Ranking antibody variants against a phage protein

The target was a phage protein from Gammaproteobacteria: MELIGKNNGRMIELKFLYSAVDDISKKEEITVTDYLAIKAFVIAEKQGLEEYAKTLQEDGRELSRDADAYLDLLFRMTADLSYTGEGIESAIFSAQSTACWAFYHWGLDKEK

The starting antibody Fv, numbered sequentially along each chain, was: VH: EVQLVQSGAEVKKPGSSVKVSCKASGGFSLTYYISWVRQAPGQGLEWMGAILPLRIYKNYAQKFQGRVTITADESTSTAYMELSSLRSEDTAVYYCARQEFRTYYFQYWGQGTLVTVSS VL: NFMLTQPHSVSESPGKTVTISCTRSSGSIYPYIVQWYQQRPGSAPTTVIYEDDKRPSGVPDRFSGSIDSSSNSASLTISGLKTEDEADYYCQSMDLYNKERVFGGGTKLTVL

Structure prediction before any mutation:
């Protein structure tokens, strides 16, 4: 069964999100464009999954375990990326910590 | 090859501050934290905070927020930990340790710096 | 916040096997990466296990690590005990919410 039926397909790709944040975290200079791109992606994914979860709930259904865990990750990363007081690097490294934990939680370091 | 060399032992009075240094012989890296961990006599290890020395990013343990300041000087490859408002229970060996930012394990440890707080 | 609980002390004879537990007080231990450190008197700690079950170069294969989700614990197992293994052992993991590194209380291993 696909995570959002077959309409999104992309939201099960936790490796993509982890890799994007990890790649940015390793750059000598992290730009505002890098930050805004990750933030926009996380927010869009979170909103899409929230809408799907509401649709399922109206039918008496729930998100799969993997989709629910992904939504929790997106909530946490949204919080990490909303902090702007100490600059964009602080937001990025907070999000990197969260994404790294999720990557190991789902055993994605071991799938390849 | 990588060595963390810390400053010497210190004796301090209550209410004062201490600043411990940690020189990284192999230099700093974009992906490695320098963490500070202390150990009171006969007690366990206690993480105090960390810095990514080549970034504007640090974390402090909630217990030490407001009393600890962690800094780094890239030109000398030296990290510093300053603890203020010292009390007798701050008597401990203070270690610096290097950790990779993906797994958060402490790969290399300094030799430790004994700080004694007595009146 | 959570705690990592270890037995205060364990003892066993040379040549035997000992297991040191590390139990997480709240939340599942499974999603978090666990490290193990050895500390001999008067010395800095050294890593014997990282990322749950991996050994750094130079650590004998008689040291092994594991995670048991059913007991919410990590374990360090030392087989073929030698007198040189007498030391304090600490587990360590991460508090994702506070971005803190958390140590267990430590276990004194005596080899009799």

All structures and changes in binding described here were predicted by computation, and none was measured.

The first design made the light-chain mutation Pro31Arg in CDR-L1. The proline lay against target Trp101 and His105, and its backbone hydrogen-bonded to Trp101. The variant ranked worse than the start and could not be placed on the target with confidence. A long, flexible arginine may have been a poor substitute for a compact ring that also stiffened the loop.

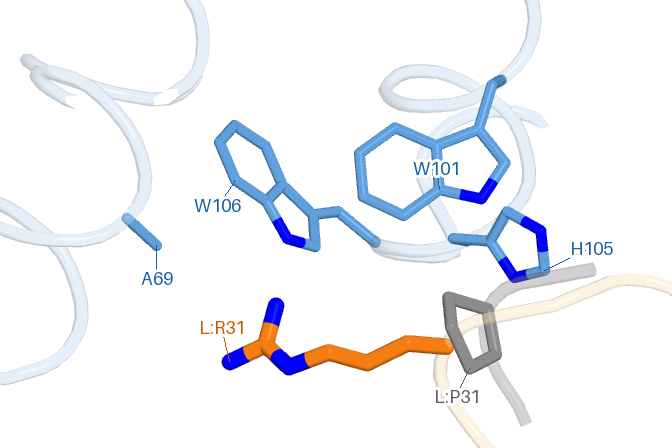
Light-chain Pro31Arg is shown with the old side chain in gray, the new one in orange, and target residues including Trp101 and His105 in blue. Each close-up shows one of several predicted models, with close polar atoms joined by dashes; the text counts only contacts that most of the models share.

Light-chain Pro31Leu put a hydrophobic side chain at the same spot beside target Trp101 and His105. It too ranked lower than the start, with no reliable pose. Hydrophobicity alone was apparently not enough, which suggested that proline's shape or its restraint of the backbone mattered.

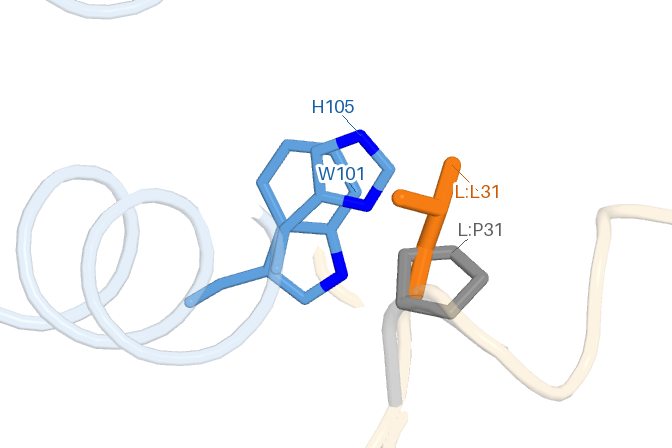
Light-chain Pro31Leu is laid onto the earlier pose beside target Trp101 and His105.

One position along, light-chain Tyr32Leu replaced a ring that rested on target Trp101. By the score, this design was inferior to the start. Its placement was uncertain, but in these surroundings leucine may have covered the tryptophan less well than tyrosine had.

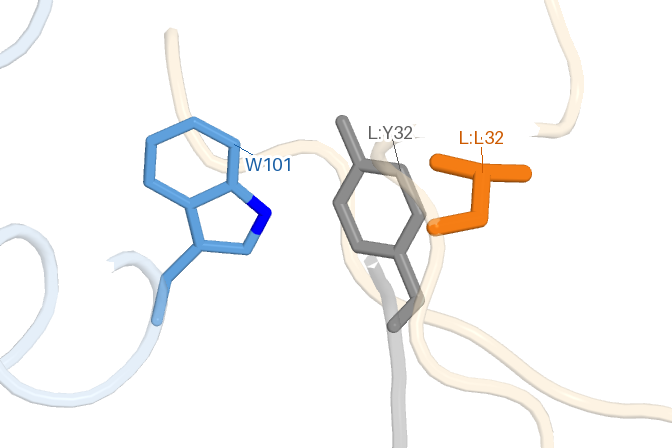
Light-chain Tyr32Leu is shown with target Trp101.

Next came heavy-chain Arg55Asp + light-chain Tyr97Asn. The arginine, in CDR-H2, hydrogen-bonded to the backbone of target Ser25 and Lys27, formed a salt bridge with Glu89 and leaned on Phe93. The tyrosine, in CDR-L3, lay against target Arg76. The pair ranked worse than the start and gave no dependable structure. An aspartate near target Glu89 would plausibly turn attraction into repulsion, although the effects of the two mutations could not be separated.

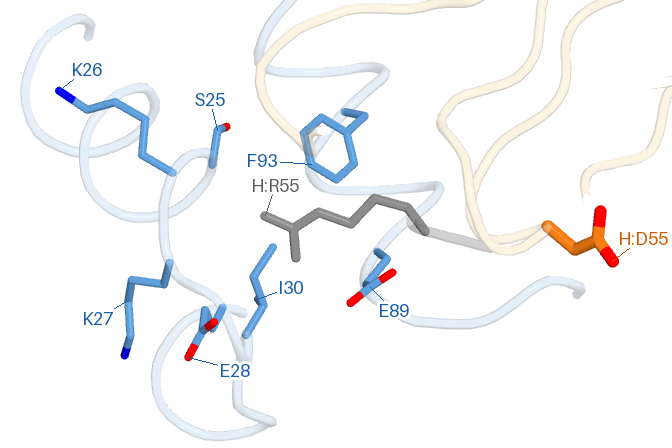
Heavy-chain Arg55Asp is overlaid on the earlier pose near target Ser25, Lys27, Glu89 and Phe93.

Heavy-chain Tyr57Leu altered a CDR-H2 residue that sat against target Ser90 and Phe93. The design ranked lower than the start, and its binding mode was unresolved. A flat aromatic ring probably fitted beside the target's phenylalanine better than a shorter, branched side chain could.

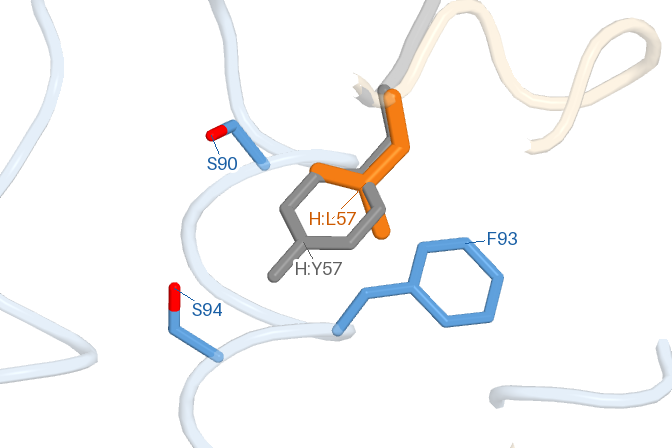
Heavy-chain Tyr57Leu is laid onto the earlier pose with target Ser90, Phe93 and Ser94.

In CDR-H1, heavy-chain Leu30Glu changed a residue in contact with target Glu28. The result was inferior to the start by the score. No trustworthy pose emerged, but bringing two carboxylates together would be expected to carry a cost, as would giving up a nonpolar contact.

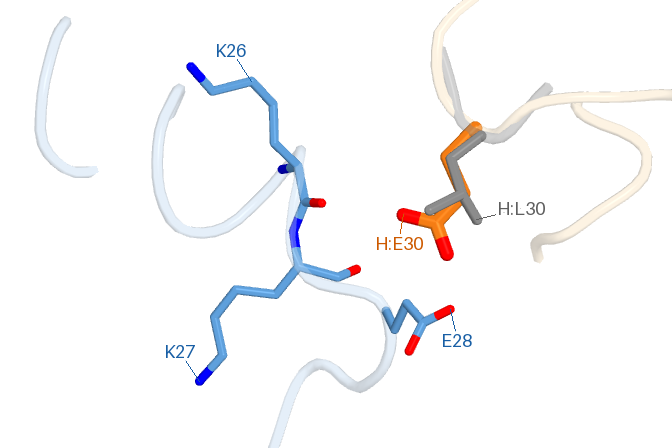
Heavy-chain Leu30Glu is superimposed on the earlier pose beside target Lys26, Lys27 and Glu28.

Heavy-chain Phe101Tyr added a hydroxyl to the CDR-H3 ring nestled among target Ser25, Phe93 and Gln96. This variant ranked worse than the start and could not be positioned reliably. The site may have lacked either room for the hydroxyl or a partner to replace the water it would shed on burial.

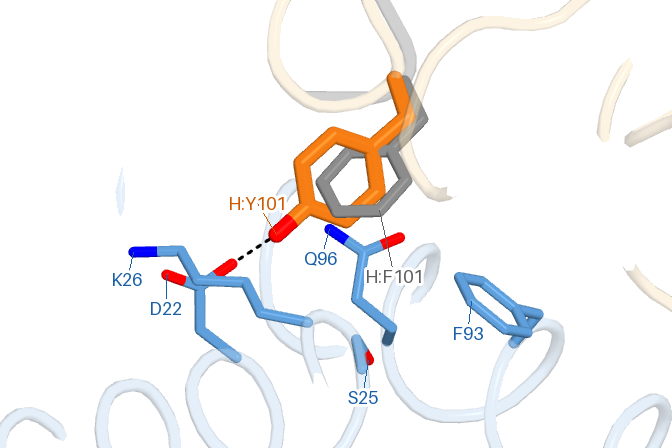
Heavy-chain Phe101Tyr is shown among target residues including Ser25, Phe93 and Gln96.

Back in CDR-L1, light-chain Tyr30Glu exchanged a ring touching target His105 for an acid. It ranked lower than the start. Without a dependable pose, it was unclear whether the lost contact or the added negative charge was responsible.

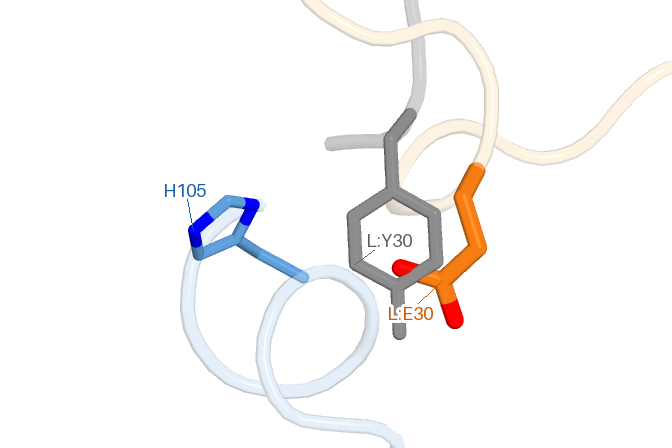
Light-chain Tyr30Glu is shown with target His105.

The following design combined heavy-chain Leu52Ile + Arg102Asn. The CDR-H2 leucine touched target Phe93, while the CDR-H3 arginine formed a salt bridge with target Asp22 and lay near the like charge of Lys26. The combination was inferior to the start by the score, and its pose was uncertain. Losing the salt bridge may have outweighed any relief from repulsion, or isoleucine's different branching may have disturbed the packing.

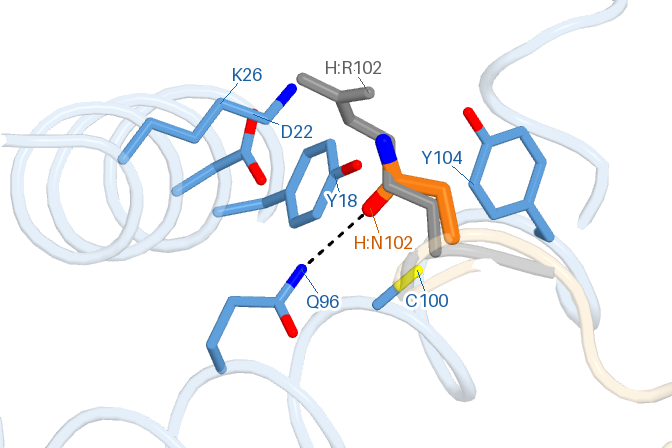
Heavy-chain Arg102Asn is shown with target residues including Asp22, Lys26 and Cys100.

Heavy-chain Arg55Met returned to the arginine that engaged target Ser25, Lys27, Glu89 and Phe93, this time as a single mutation. The design ranked worse than the start, again without a reliable placement. Methionine retains a long side chain but has neither the charge nor the hydrogen-bond donors, so the arginine's polar tip probably mattered.

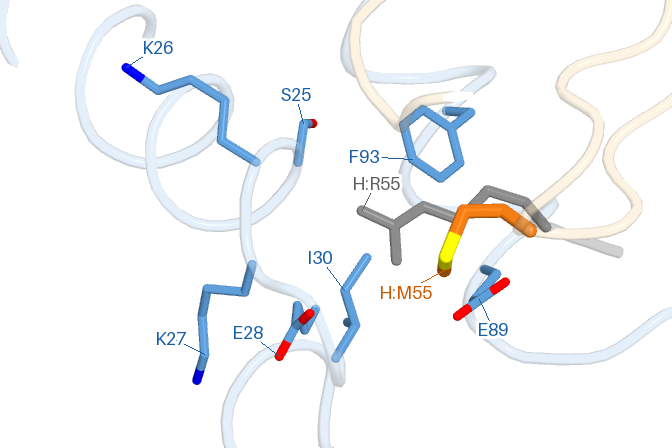
Heavy-chain Arg55Met is laid onto the earlier pose near target Ser25, Lys27, Glu89 and Phe93.

Light-chain Met94Tyr changed a CDR-L3 residue that only grazed target Ser97. It ranked better than the start and was carried forward as the best design so far. The tyrosine hydrogen-bonded to target Ser97. Elsewhere, heavy-chain Tyr104 gained a hydrogen bond to the backbone of target Trp101, and light-chain Lys99 stopped packing against target Ser97. The likely benefit was that a rigid ring delivered a hydroxyl to a polar group that methionine had scarcely reached.

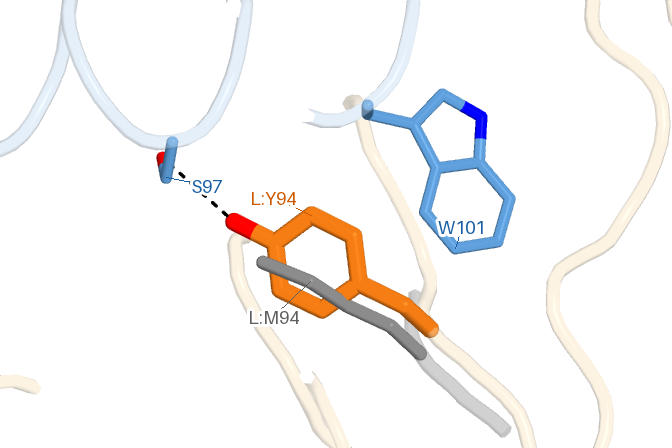
Light-chain Met94Tyr is shown with target Ser97 and Trp101.

On that background came light-chain Tyr30Arg + Tyr32Leu. Light-chain Tyr30 by then only brushed target Trp106, while light-chain Tyr32 still rested on target Trp101. The pair was superior by the score to the best design so far, and both mutations were kept. Each new side chain made only glancing contact with target His105, and the gains appeared elsewhere. Light-chain Glu51, through its backbone, and light-chain Asp52 formed hydrogen bonds to target Tyr104, and heavy-chain Arg102 settled against target Cys100. Light-chain Pro31 lost its packing on target His105.

These shifts suggested that the antibody had seated itself somewhat differently. Light-chain Tyr32Leu alone had ranked lower in the starting design, so its effect may have depended on its neighbours, or been outweighed by the arginine's. Neither mutation could be credited separately.

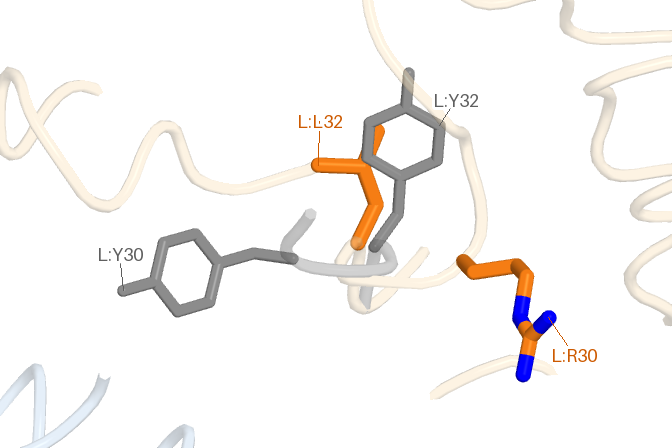
Light-chain Tyr30Arg + Tyr32Leu is shown with the old binder laid onto the new pose and no target residue close enough to be drawn.

Light-chain Pro31Arg was then tried in the altered loop, where the proline lay on target Trp101 and made backbone hydrogen bonds to Trp101 and His105. It ranked lower than the best design so far. Of those contacts, the arginine kept only the backbone bond to Trp101. New backbone bonds linked heavy-chain Arg102 to target Tyr104 and light-chain Arg30 to target His105. However, light-chain Glu51 and Asp52 lost their bonds to target Tyr104, and heavy-chain Arg102 left target Cys100. As with the earlier replacements, proline seemed to supply both packing and a useful loop shape.

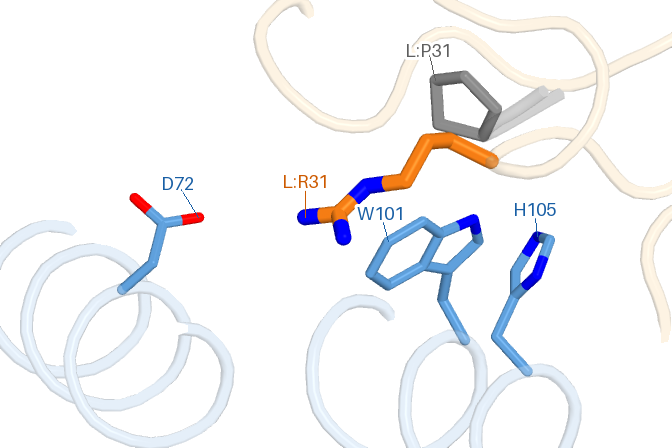
Light-chain Pro31Arg is shown with target Asp72, Trp101 and His105.

Heavy-chain Tyr57Leu also came up again, with the tyrosine still against target Ser90 and Phe93. This design ranked far worse than the best design so far and had no credible pose. The same mutation had now lost in two backgrounds, strengthening the inference that this patch favored an aromatic ring.

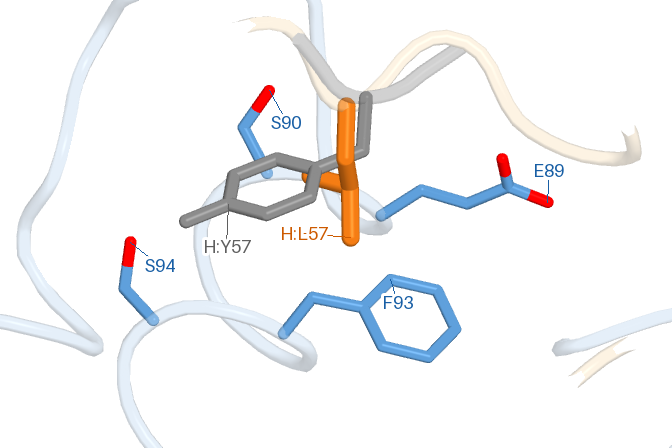
Heavy-chain Tyr57Leu is overlaid on the earlier pose with target Glu89, Ser90, Phe93 and Ser94.

Heavy-chain Arg55Glu + light-chain Glu51Tyr changed two separate parts of the interface. The arginine hydrogen-bonded to the backbone of target Ser25, Lys27 and Glu28, lay against Ile30, Glu89 and Phe93, and paired its charge with Glu89. The CDR-L2 glutamate touched target Tyr104 and made a backbone hydrogen bond to it. By the score, the variant was far inferior to the best design so far, and it could not be placed with confidence. Reversing the charge beside target Glu89 was a plausible cause, consistent with the other replacements of this arginine, but the bulky new tyrosine may also have contributed.

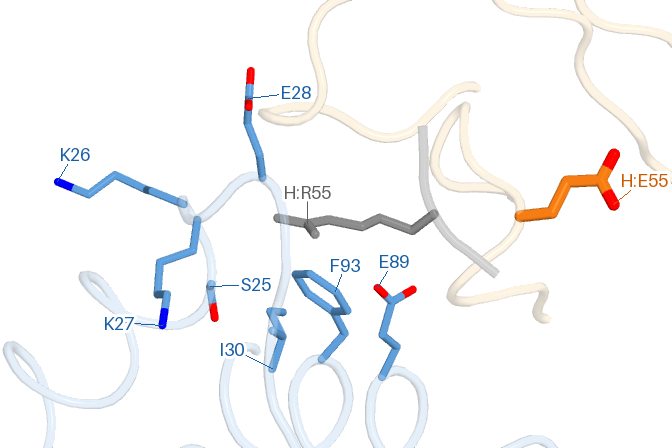
Heavy-chain Arg55Glu is laid onto the earlier pose near target Ser25, Lys27, Glu28, Glu89 and Phe93.

Heavy-chain Tyr104Phe removed the hydroxyl from a CDR-H3 residue that hydrogen-bonded to the backbone of target Ser97 and Trp101 and pressed against Cys100 and Trp101. The design ranked higher and became the best design so far. Phenylalanine kept the packing and gave up the hydrogen bonds, so the contacts alone did not explain the gain. Perhaps those bonds had not repaid the cost of burying a polar group.

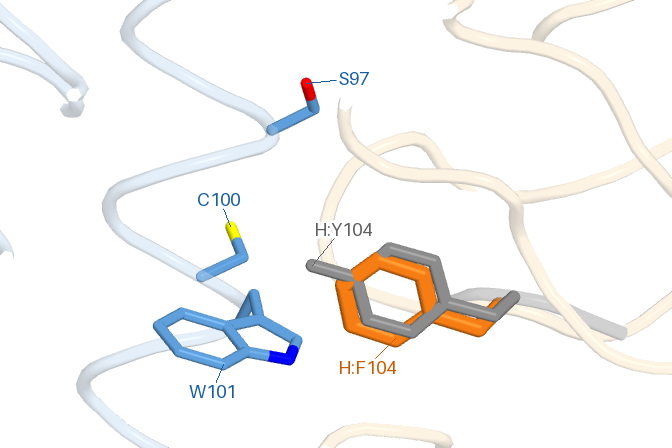
Heavy-chain Tyr104Phe is shown with target Ser97, Cys100 and Trp101.

Heavy-chain Leu30Arg + Arg102Asp replaced the leucine beside target Glu28 and the arginine that paired with target Asp22, touched Cys100 and lay near Lys26. It ranked far lower than the best design so far. Heavy-chain Arg30 still rested on target Glu28 but formed no salt bridge, while heavy-chain Asp102 sat close to the like charge of target Asp22 and no longer reached Cys100. Heavy-chain Phe101 gained a contact with target Lys26. Turning a salt bridge into a repulsion was the likeliest cost, although neither mutation was tested alone.

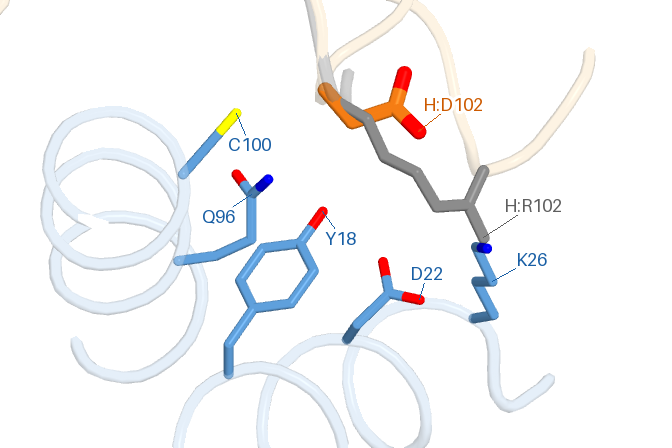
Heavy-chain Arg102Asp is shown with target residues including Asp22, Lys26 and Cys100.

The best design overall carried light-chain Tyr30Arg + Tyr32Leu + Met94Tyr together with heavy-chain Tyr104Phe. It ranked far better than the start, and its interface was predicted with confidence.

Its sequence was: VH: EVQLVQSGAEVKKPGSSVKVSCKASGGFSLTYYISWVRQAPGQGLEWMGAILPLRIYKNYAQKFQGRVTITADESTSTAYMELSSLRSEDTAVYYCARQEFRTFYFQYWGQGTLVTVSS VL: NFMLTQPHSVSESPGKTVTISCTRSSGSIRPLIVQWYQQRPGSAPTTVIYEDDKRPSGVPDRFSGSIDSSSNSASLTISGLKTEDEADYYCQSYDLYNKERVFGGGTKLTVL

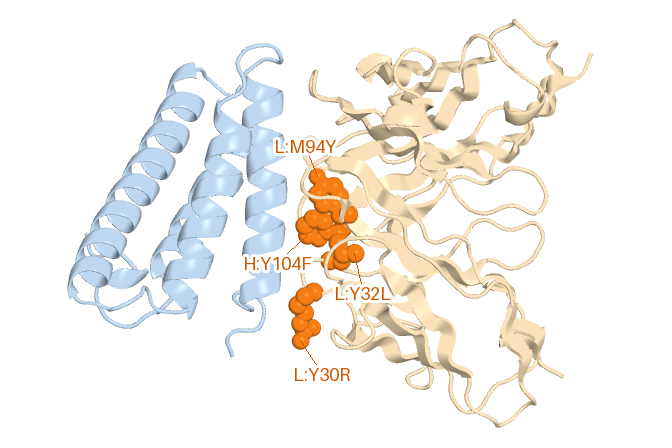
The whole final complex is shown with the target in pale blue, the binder in pale orange and the side chains that differ from the start as orange spheres.

Taken together, the predictions favored a binder that covered two aromatic patches on the target and surrounded them with polar contacts. Around target Phe93, the favored heavy-chain residues were leucine at 52, tyrosine at 57, phenylalanine at 101, and arginine at 55, which reached the backbone of target Ser25, Lys27 and Glu28. Around target Trp101, they were proline at light-chain 31 and phenylalanine at heavy-chain 104, supported by light-chain Ile33 and Leu96, which were never varied.

Among the polar contacts, the predictions favored tyrosine at light-chain 94 for target Ser97 and, on the evidence of paired mutations only, arginine at heavy-chain 102 for target Asp22. Light-chain Glu51 and Asp52 bonded to target Tyr104, and light-chain Lys99 paired with target Asp80. Arginine and leucine at light-chain 30 and 32 were favored as a pair despite making little direct contact.

The changes to avoid, by these predictions, were acids at heavy-chain 30, 55 or 102, which faced target Glu28, Glu89 and Asp22 respectively, hydroxyls on the rings at heavy-chain 101 and 104, and the loss of light-chain Pro31 or of heavy-chain Arg55 or Tyr57.